A minibinder against Campylobacter ribosomal protein uS15

The binder covers a mostly helical surface of uS15, a protein of the Campylobacter small ribosomal subunit. Leucines, a valine and a phenylalanine form a nonpolar patch there, bordered by lysines and arginines.

Target sequence: MALDSAKKAEIVAKFARKEGDTGSPEVQIALLTARIAELTEHLKVFKKDFSSRLGLLKLVGQRKRLLKYLKNKDYTTYSKLIVELGIRDK

Starting binder, 66 residues: SNGMSDAALRRIFLAHLERVGGLEVLTDEQIREMFRAYRQYVKENPDADEDARADALRVLVEAIKQ

The two are predicted to dock like this:
Amino acid sequence: MALDSAKKAEIVAKFARKEGDTGSPEVQIALLTARIAELTEHLKVFKKDFSSRLGLLKLVGQRKRLLKYLKNKDYTTYSKLIVELGIRDK
Amino acid sequence: SNGMSDAALRRIFLAHLERVGGLEVLTDEQIREMFRAYRQYVKENPDADEDARADALRVLVEAIKQ
Repeated sequence: MALDSAKKAEIVAKFARKEGDTGSPEVQIALLTARIAELTEHLKVFKKDFSSRLGLLKLVGQRKRLLKYLKNKDYTTYSKLIVELGIRDK
Repeated sequence: SNGMSDAALRRIFLAHLERVGGLEVLTDEQIREMFRAYRQYVKENPDADEDARADALRVLVEAIKQ
């Protein structure tokens, strides 16, 4: 599942630290979270889709690595971000 | 490492699945299919830590449980 361009731009605009920021941890985590949500809804219908199951594991693992990085480098931003995105991170 | 036996990997997988509540809500078939995906995920991402692996399994359980 891929985000459409308008949704992607909206997320980038909301979470970017500055104009042109498409690669900061905040933006990447927000984009991953949206993709995870879309893939999760897909799997609720197509539960036996192996490629989607593997893809979901990869996306969540990627997000977890970025969350750990952000937590260590900028705890204040990390704590605000997980609340805003509704991420259970323990 | 990727040198871990399937039996050892399955034990770790089942431990993660038990911790996140998956064993109580998934069928045996779903668990087998989930292990196939998990094994491939570990093979492709050997550096992911166990917390990341468990978190990924938790999210997948929520998506496919019935």

Both the structures and the changes in binding come from a computational model, and none is measured. The binder meets the target mainly through helices 2 and 3. Each candidate is made from the baseline, the best design so far, and compared with it. All replacements are in the binder.

The first candidate is Y41L, in helix 2, where the tyrosine rests against target L57 and K58. With this replacement, the complex is predicted to form far less readily. No reliable binding arrangement emerges. Leucine is still nonpolar, but probably lacks the reach and flat face of the ring. Y41 stays.

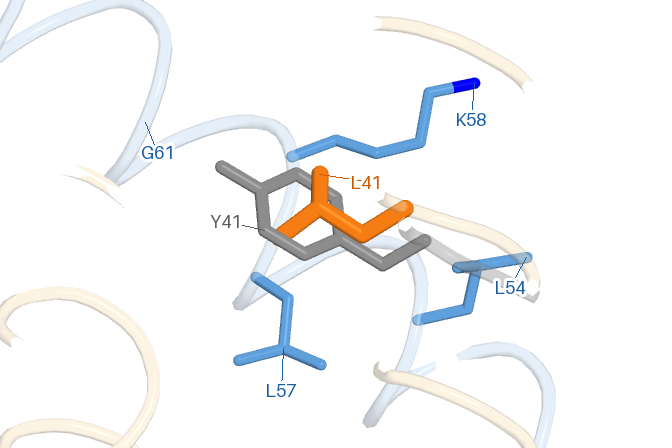
Y41L beside target L54, L57, K58 and G61, with the old side chain gray, the new one orange and target residues blue. Throughout, dashed lines are the polar contacts of just the one model drawn; some don't hold up in repeat predictions, and the text doesn't count them.

E62Y changes a helix 3 glutamate that only grazes target K44. Grafting it onto the baseline greatly loosens the modelled grip. The tyrosine meets target T40, while binder K65 loses its backbone hydrogen bond to target K47. Accommodating the ring may disturb the binder's nearby end. E62 stays.

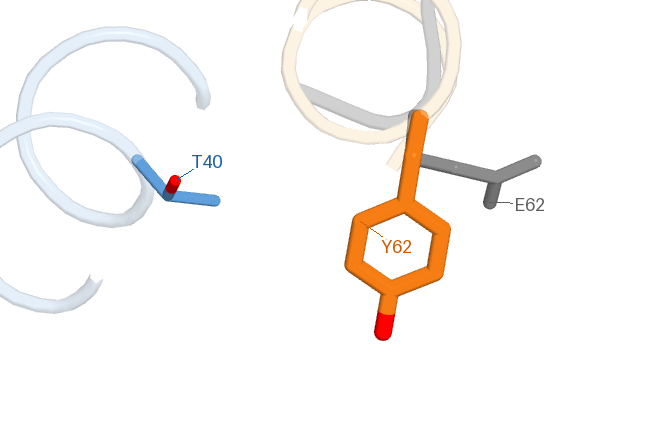
E62Y beside target T40.

A52W replaces a helix 3 alanine lying against target K64. This variant is predicted to be a far weaker binder than the baseline, and is dropped. The model cannot place it with confidence, perhaps because a bulky indole fits poorly at this charged edge.

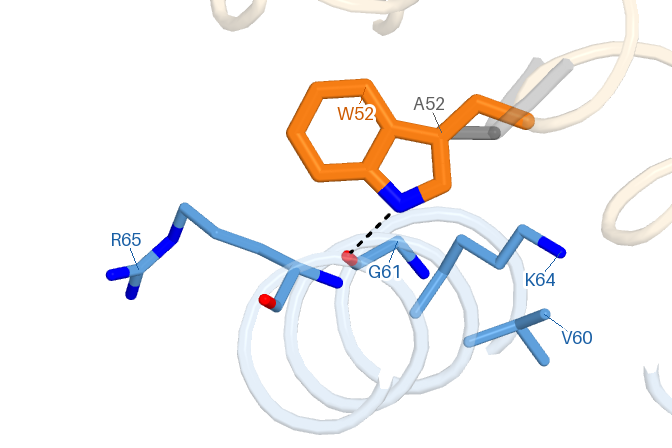
A52W with target V60, G61, K64 and R65.

V59A, L60D and E62Q come together in helix 3. The valine contacts target L56 and V60, the leucine contacts target R53, L56 and L57, and the glutamate brushes target K44. Predicted affinity is severely compromised, and the set is discarded. Its placement is uncertain. Removing nonpolar surface and pushing a charge toward leucines could both hurt, but the effects are not separated.

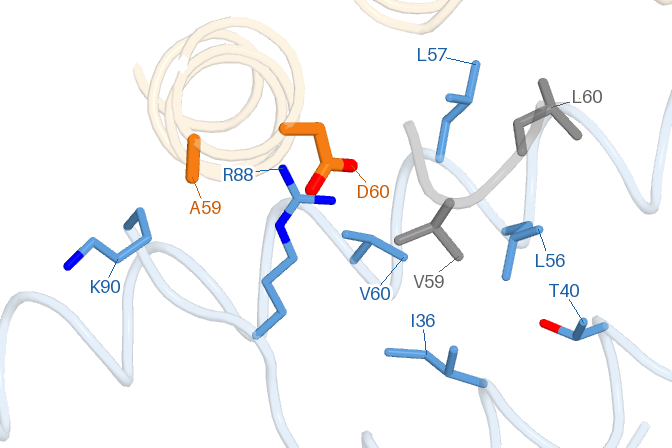
L60D and V59A laid onto the baseline pose, with target residues including L56, L57 and V60.

L60G alone removes the side chain that lies against target R53, L56 and L57. The variant is computed to bind much less strongly than the baseline. It has no dependable docked structure. Glycine probably leaves a hole in the interface and may also destabilize helix 3, so the leucine stays.

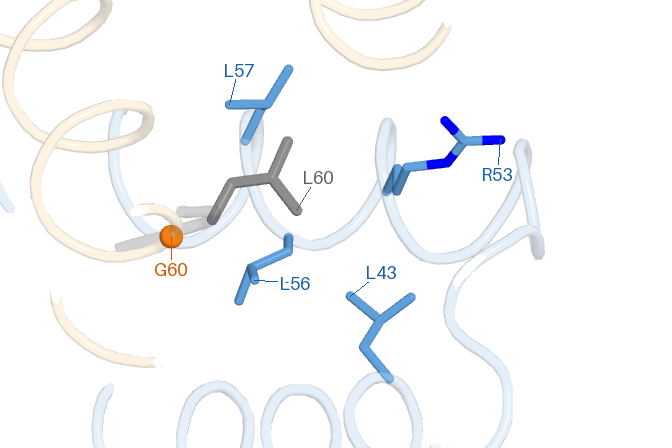
L60G laid onto the baseline pose, with target L43, R53, L56 and L57.

A56Y replaces the helix 3 alanine touching target L57 and V60. The variant is expected to bind far less avidly than the baseline, and is set aside. The model settles on no clear complex. The helices probably approach too closely here to admit a ring.

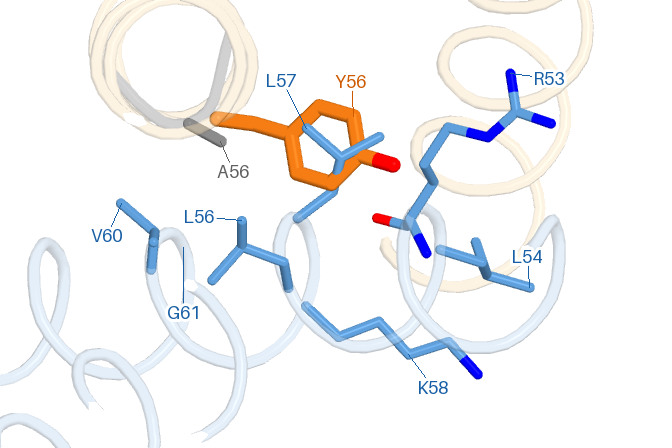
A56Y laid onto the baseline pose, with target residues including L57, V60 and G61.

A52E returns to the helix 3 alanine beside target K64. If the binder takes this replacement, its complex is predicted to form more readily. The glutamate contacts target K64 and R65. Binder D55 also gains contact with target K64, and binder R58 hydrogen-bonds to the backbone of target R88. A flexible acid plausibly suits this basic edge better than alanine or tryptophan. A52E enters the baseline.

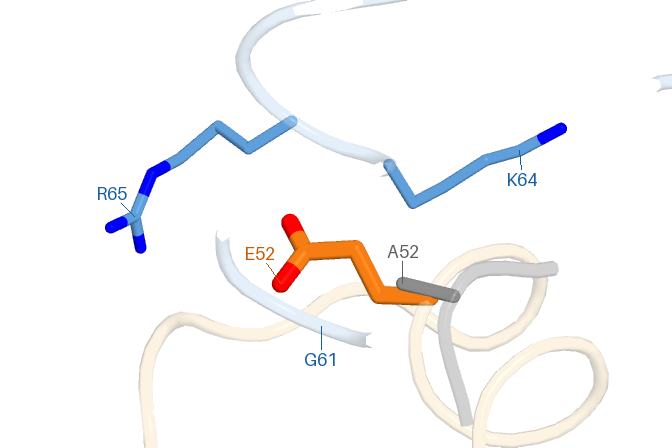
A52E with target G61, K64 and R65.

H16Y alters a helix 1 histidine with no lasting target contact. Adding it leaves the modelled grip about unchanged. The tyrosine also stays clear of the target, which may explain the result, although binder D55 picks up target V60. H16Y is not kept.

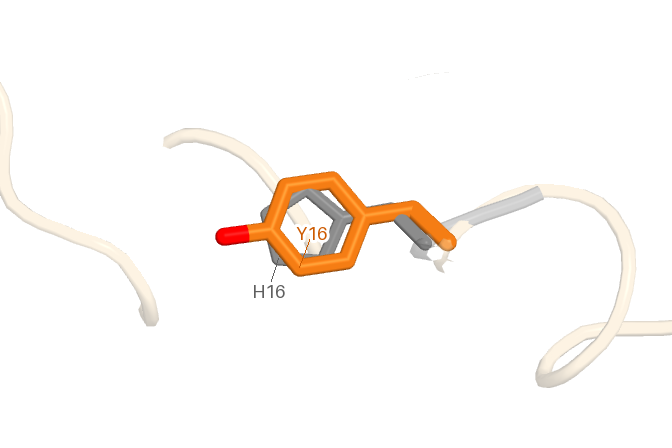
H16Y, with no target residue close enough to draw.

The next candidate combines Y38F, Y41F and Q66N. In helix 2, Y38 skims target L57 and Y41 lies against target L57 and K58, while the binder's terminal Q66 grazes target K47. The variant is predicted to differ little from the baseline in binding. Those contacts persist, binder E44 nestles against target K58, and binder D55 meets target V60. Set beside Y41L, this suggests that the ring at position 41 matters more than its hydroxyl. The baseline stands.

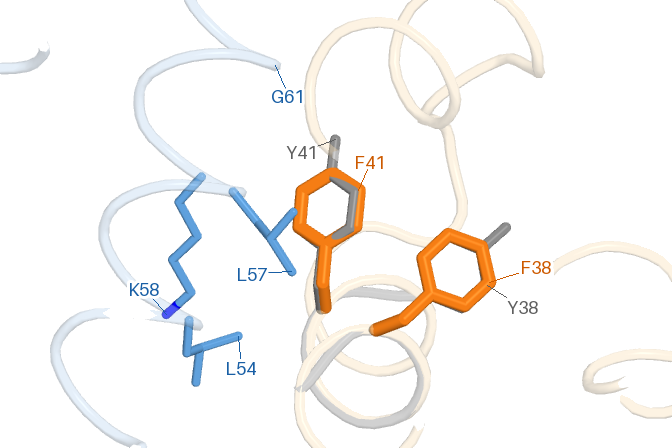
Y41F and Y38F with target L54, L57, K58 and G61.

A54V enlarges a helix 3 alanine that makes no consistent target contact. Computed affinity is essentially unaltered. The valine likewise stays off the interface. Binder D55 gains target V60, while binder R58 loses both its proximity to the like-charged target R63 and its hydrogen bond to target R88. These shifts may cancel out. The candidate is not adopted.

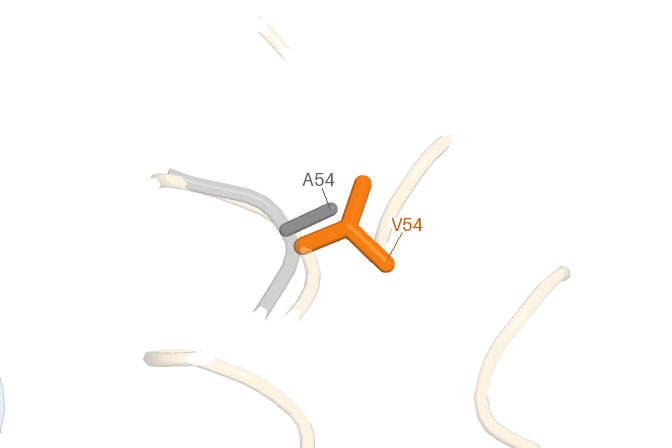
A54V, with no target residue near enough to show.

E52Q swaps the helix 3 glutamate touching target K64 and R65 for its neutral amide. In the model, the variant binds far less strongly than the baseline. No trustworthy complex is found. Since the side chains are similar in size, the negative charge is probably what counts. E52 stays.

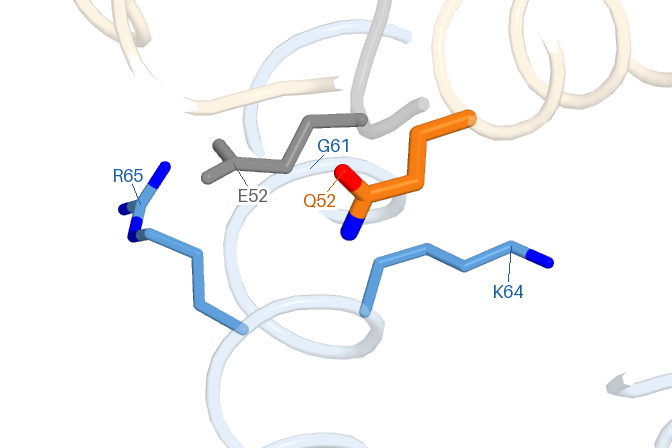
E52Q with target G61, K64 and R65.

I12V, A54V and D55E are tried together. Binder I12, in helix 1, and A54, in helix 3, have no stable target contact, while neighbouring D55 touches target K64. The variant is expected to bind more avidly than the baseline. E55 spans target V60 and K64, and neither new valine engages the target. Binder D51 gains a salt bridge to target K68, and binder E44 settles against target K58. Binder R58 again parts from target R63 and loses its hydrogen bond to target R88. The longer acid may cover nonpolar surface while staying near the lysine. A54V alone makes little difference, but neither D55E nor I12V is isolated, so the credit belongs to the set. All three enter the baseline.

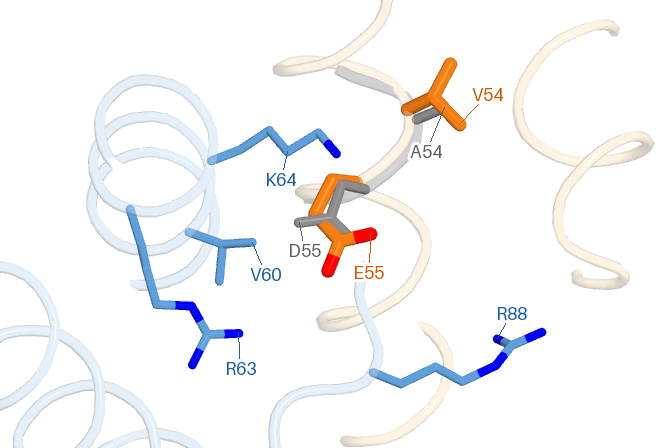
D55E and A54V with target V60, R63, K64 and R88.

Next come E33A, Y38F and A56E. In this baseline, helix 2 residues E33 and Y38 only brush target R53 and L57, respectively, while binder A56 sits against target L57 and V60. With these replacements, the complex is predicted to form much less readily. Its geometry is unresolved. A charge crowded against nonpolar residues at position 56 is a plausible cause, though untested alone. None is kept.

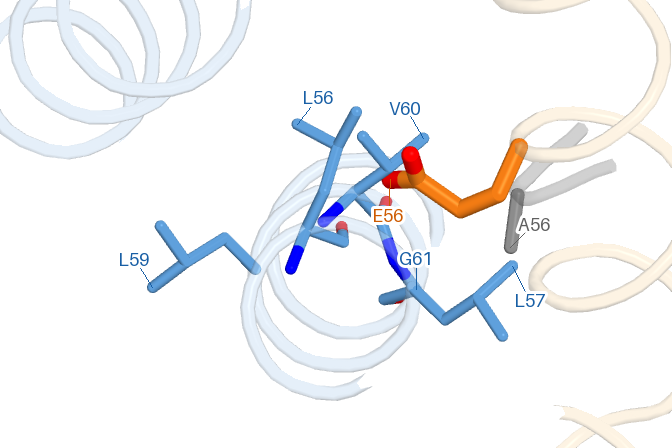
A56E laid onto the baseline pose, with target residues including L56, L57 and V60.

E44D shortens the helix 2 glutamate that forms a salt bridge with target K58. Grafting it onto the baseline leaves the predicted grip much the same. Aspartate keeps the bridge, suggesting that either length of acid serves. Binder R58 gains contact with target R88, and binder Q40 loses target F50. E44 stays.

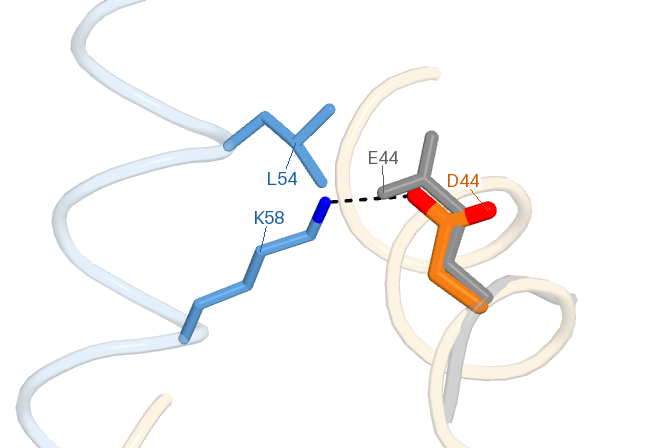
E44D with target L54 and K58.

E33Y, Y41W and D51Y place large rings in helices 2 and 3. Beforehand, E33 grazes target R53, Y41 contacts target L57 and K58, and D51 pairs with target K68. The variant is modelled as a much weaker binder than the baseline, and is dropped. It cannot be reliably positioned. Crowding at position 41 or loss of the salt bridge could each contribute.

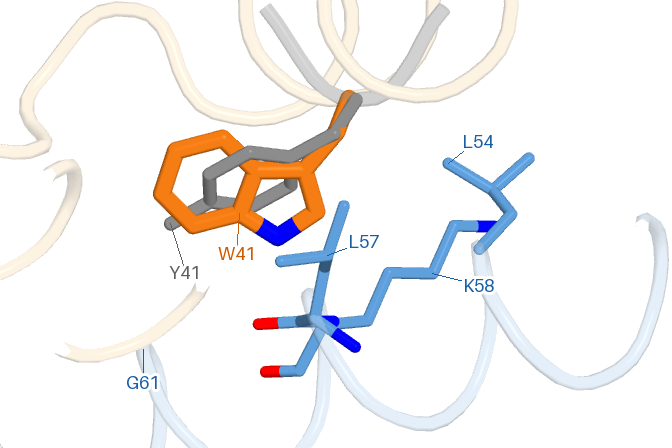
Y41W with target L54, L57, K58 and G61.

E33K, E44P and A56E replace, in order, a light touch on target R53, the salt bridge to target K58, and close contact with target L57 and V60. Predicted affinity is heavily compromised, so the baseline stands. No convincing complex results. Lysine may repel the target arginine, proline may distort helix 2, and glutamate may crowd the nonpolar patch, but their shares are unknown.

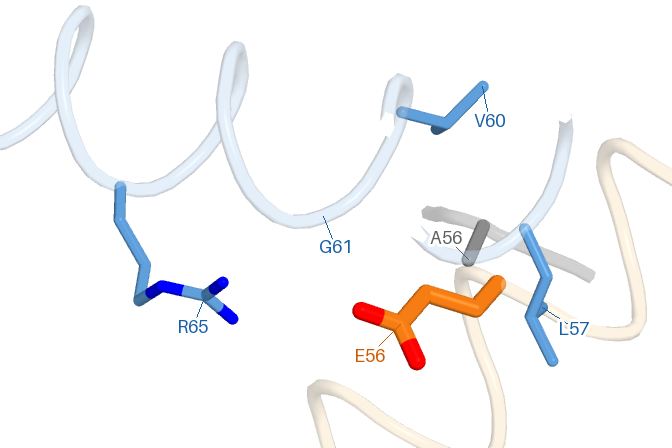
A56E with target L57, V60, G61 and R65.

R36Q, A37L and Q40F alter the stretch of helix 2 over target F50, which all three original residues touch. R36 also sits near the like-charged target R53, A37 contacts that arginine, and Q40 reaches target L54. The variant is computed to bind less strongly than the baseline. Q36 loses steady contact, L37 extends to target L54 and L57, F40 keeps the glutamine's partners, and binder R58 meets target R88. Losing the arginine's contact or adding too much bulk may outweigh the wider nonpolar coverage. The set is not kept.

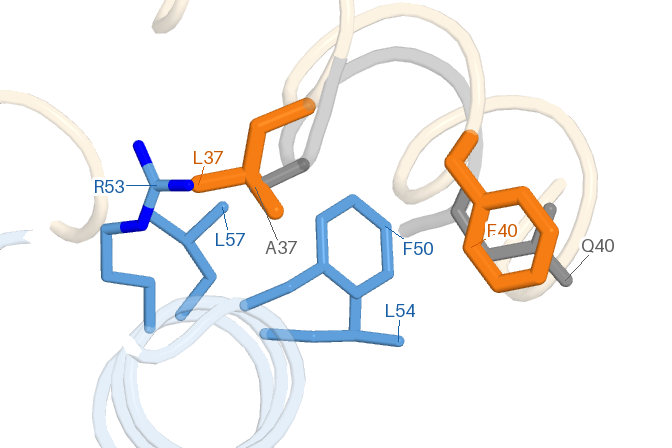
A37L and Q40F with target F50, R53, L54 and L57.

A37V, Y38F and A56S follow. Binder A37 touches target F50 and R53, Y38 skims target L57, and A56 meets target L57 and V60. The variant is expected to bind about as well as the baseline. V37 adds target L54 and L57, and F38 remains marginal. S56 keeps the alanine's contacts and hydrogen-bonds to the backbone of target L57 and G61. Binder E52, R58 and I64 gain target G61, R88 and R53, respectively. Serine seems small enough to fit, but the contacts do not explain the lack of improvement. The baseline is retained.

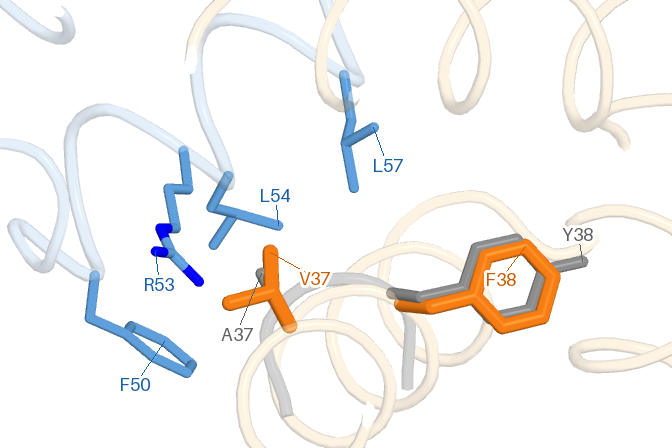
A37V and Y38F with target F50, R53, L54 and L57.

E33P, E55A and L60K span both interface helices. Binder E33 brushes target R53, E55 lies across target V60 and K64, and L60 contacts target R53, L56 and L57. If the binder takes all three, its complex is predicted to form far less readily. The model finds no secure placement. A proline in a helix, a lost acid and a charge among leucines are all possible causes. None is carried forward.

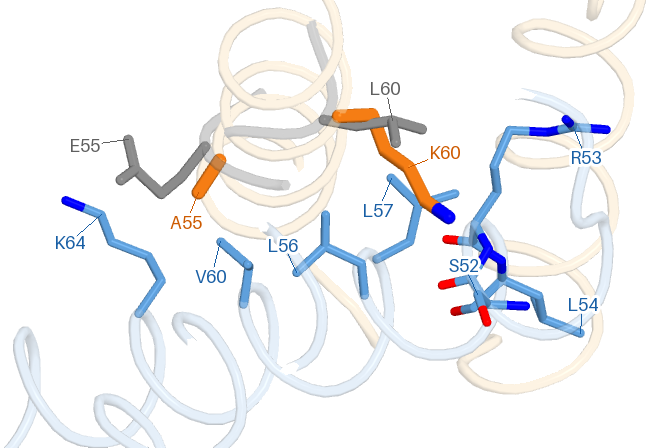
L60K and E55A laid onto the baseline pose, with target residues including R53, L56, L57, V60 and K64.

The best design overall carries I12V, A52E, A54V and D55E. It is predicted to bind better than the starting binder, and its confidently modelled interface includes a salt bridge from binder E52 to target R65.

Final sequence: SNGMSDAALRRVFLAHLERVGGLEVLTDEQIREMFRAYRQYVKENPDADEDERVEALRVLVEAIKQ

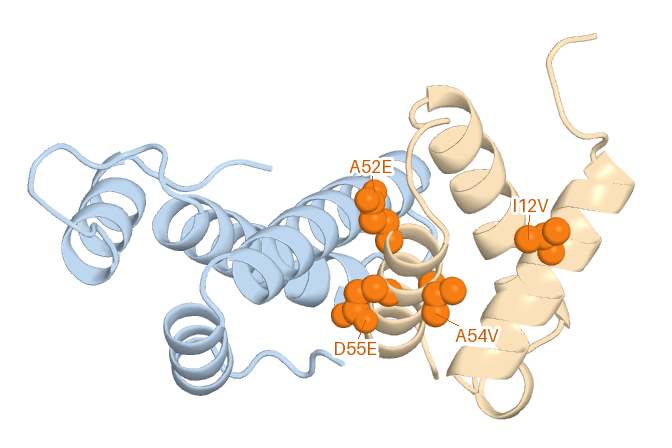
The whole final complex, with the target pale blue, the binder pale orange and side chains that differ from the start as orange spheres.

The predictions favor a closely fitted nonpolar centre over target L56, L57 and V60. On the binder, that means leucine at position 60, a small residue at 56 and a six-membered aromatic ring at 41. Serine at 56 and phenylalanine at 41 are each tolerated within combinations. Binder V59 adds to this centre, while R36, A37 and Q40 cover target F50, though none of these four is tested alone.

Around the centre, the predictions favor acids facing the target's basic residues. The clearest case is binder E52, beside target K64 and R65. Either acid serves at binder position 44, opposite target K58. In the best design, binder E55 also reaches target V60 and K64, and binder D49 and D51 pair with target K68.

The predictions disfavor glycine at binder position 60, leucine at 41, tyrosine at 56 or 62, and tryptophan or glutamine at 52. Charges at 56 or 60 and prolines in helix 2 also look risky, although that evidence comes only from combined replacements. Extra contacts alone do not ensure better predicted binding.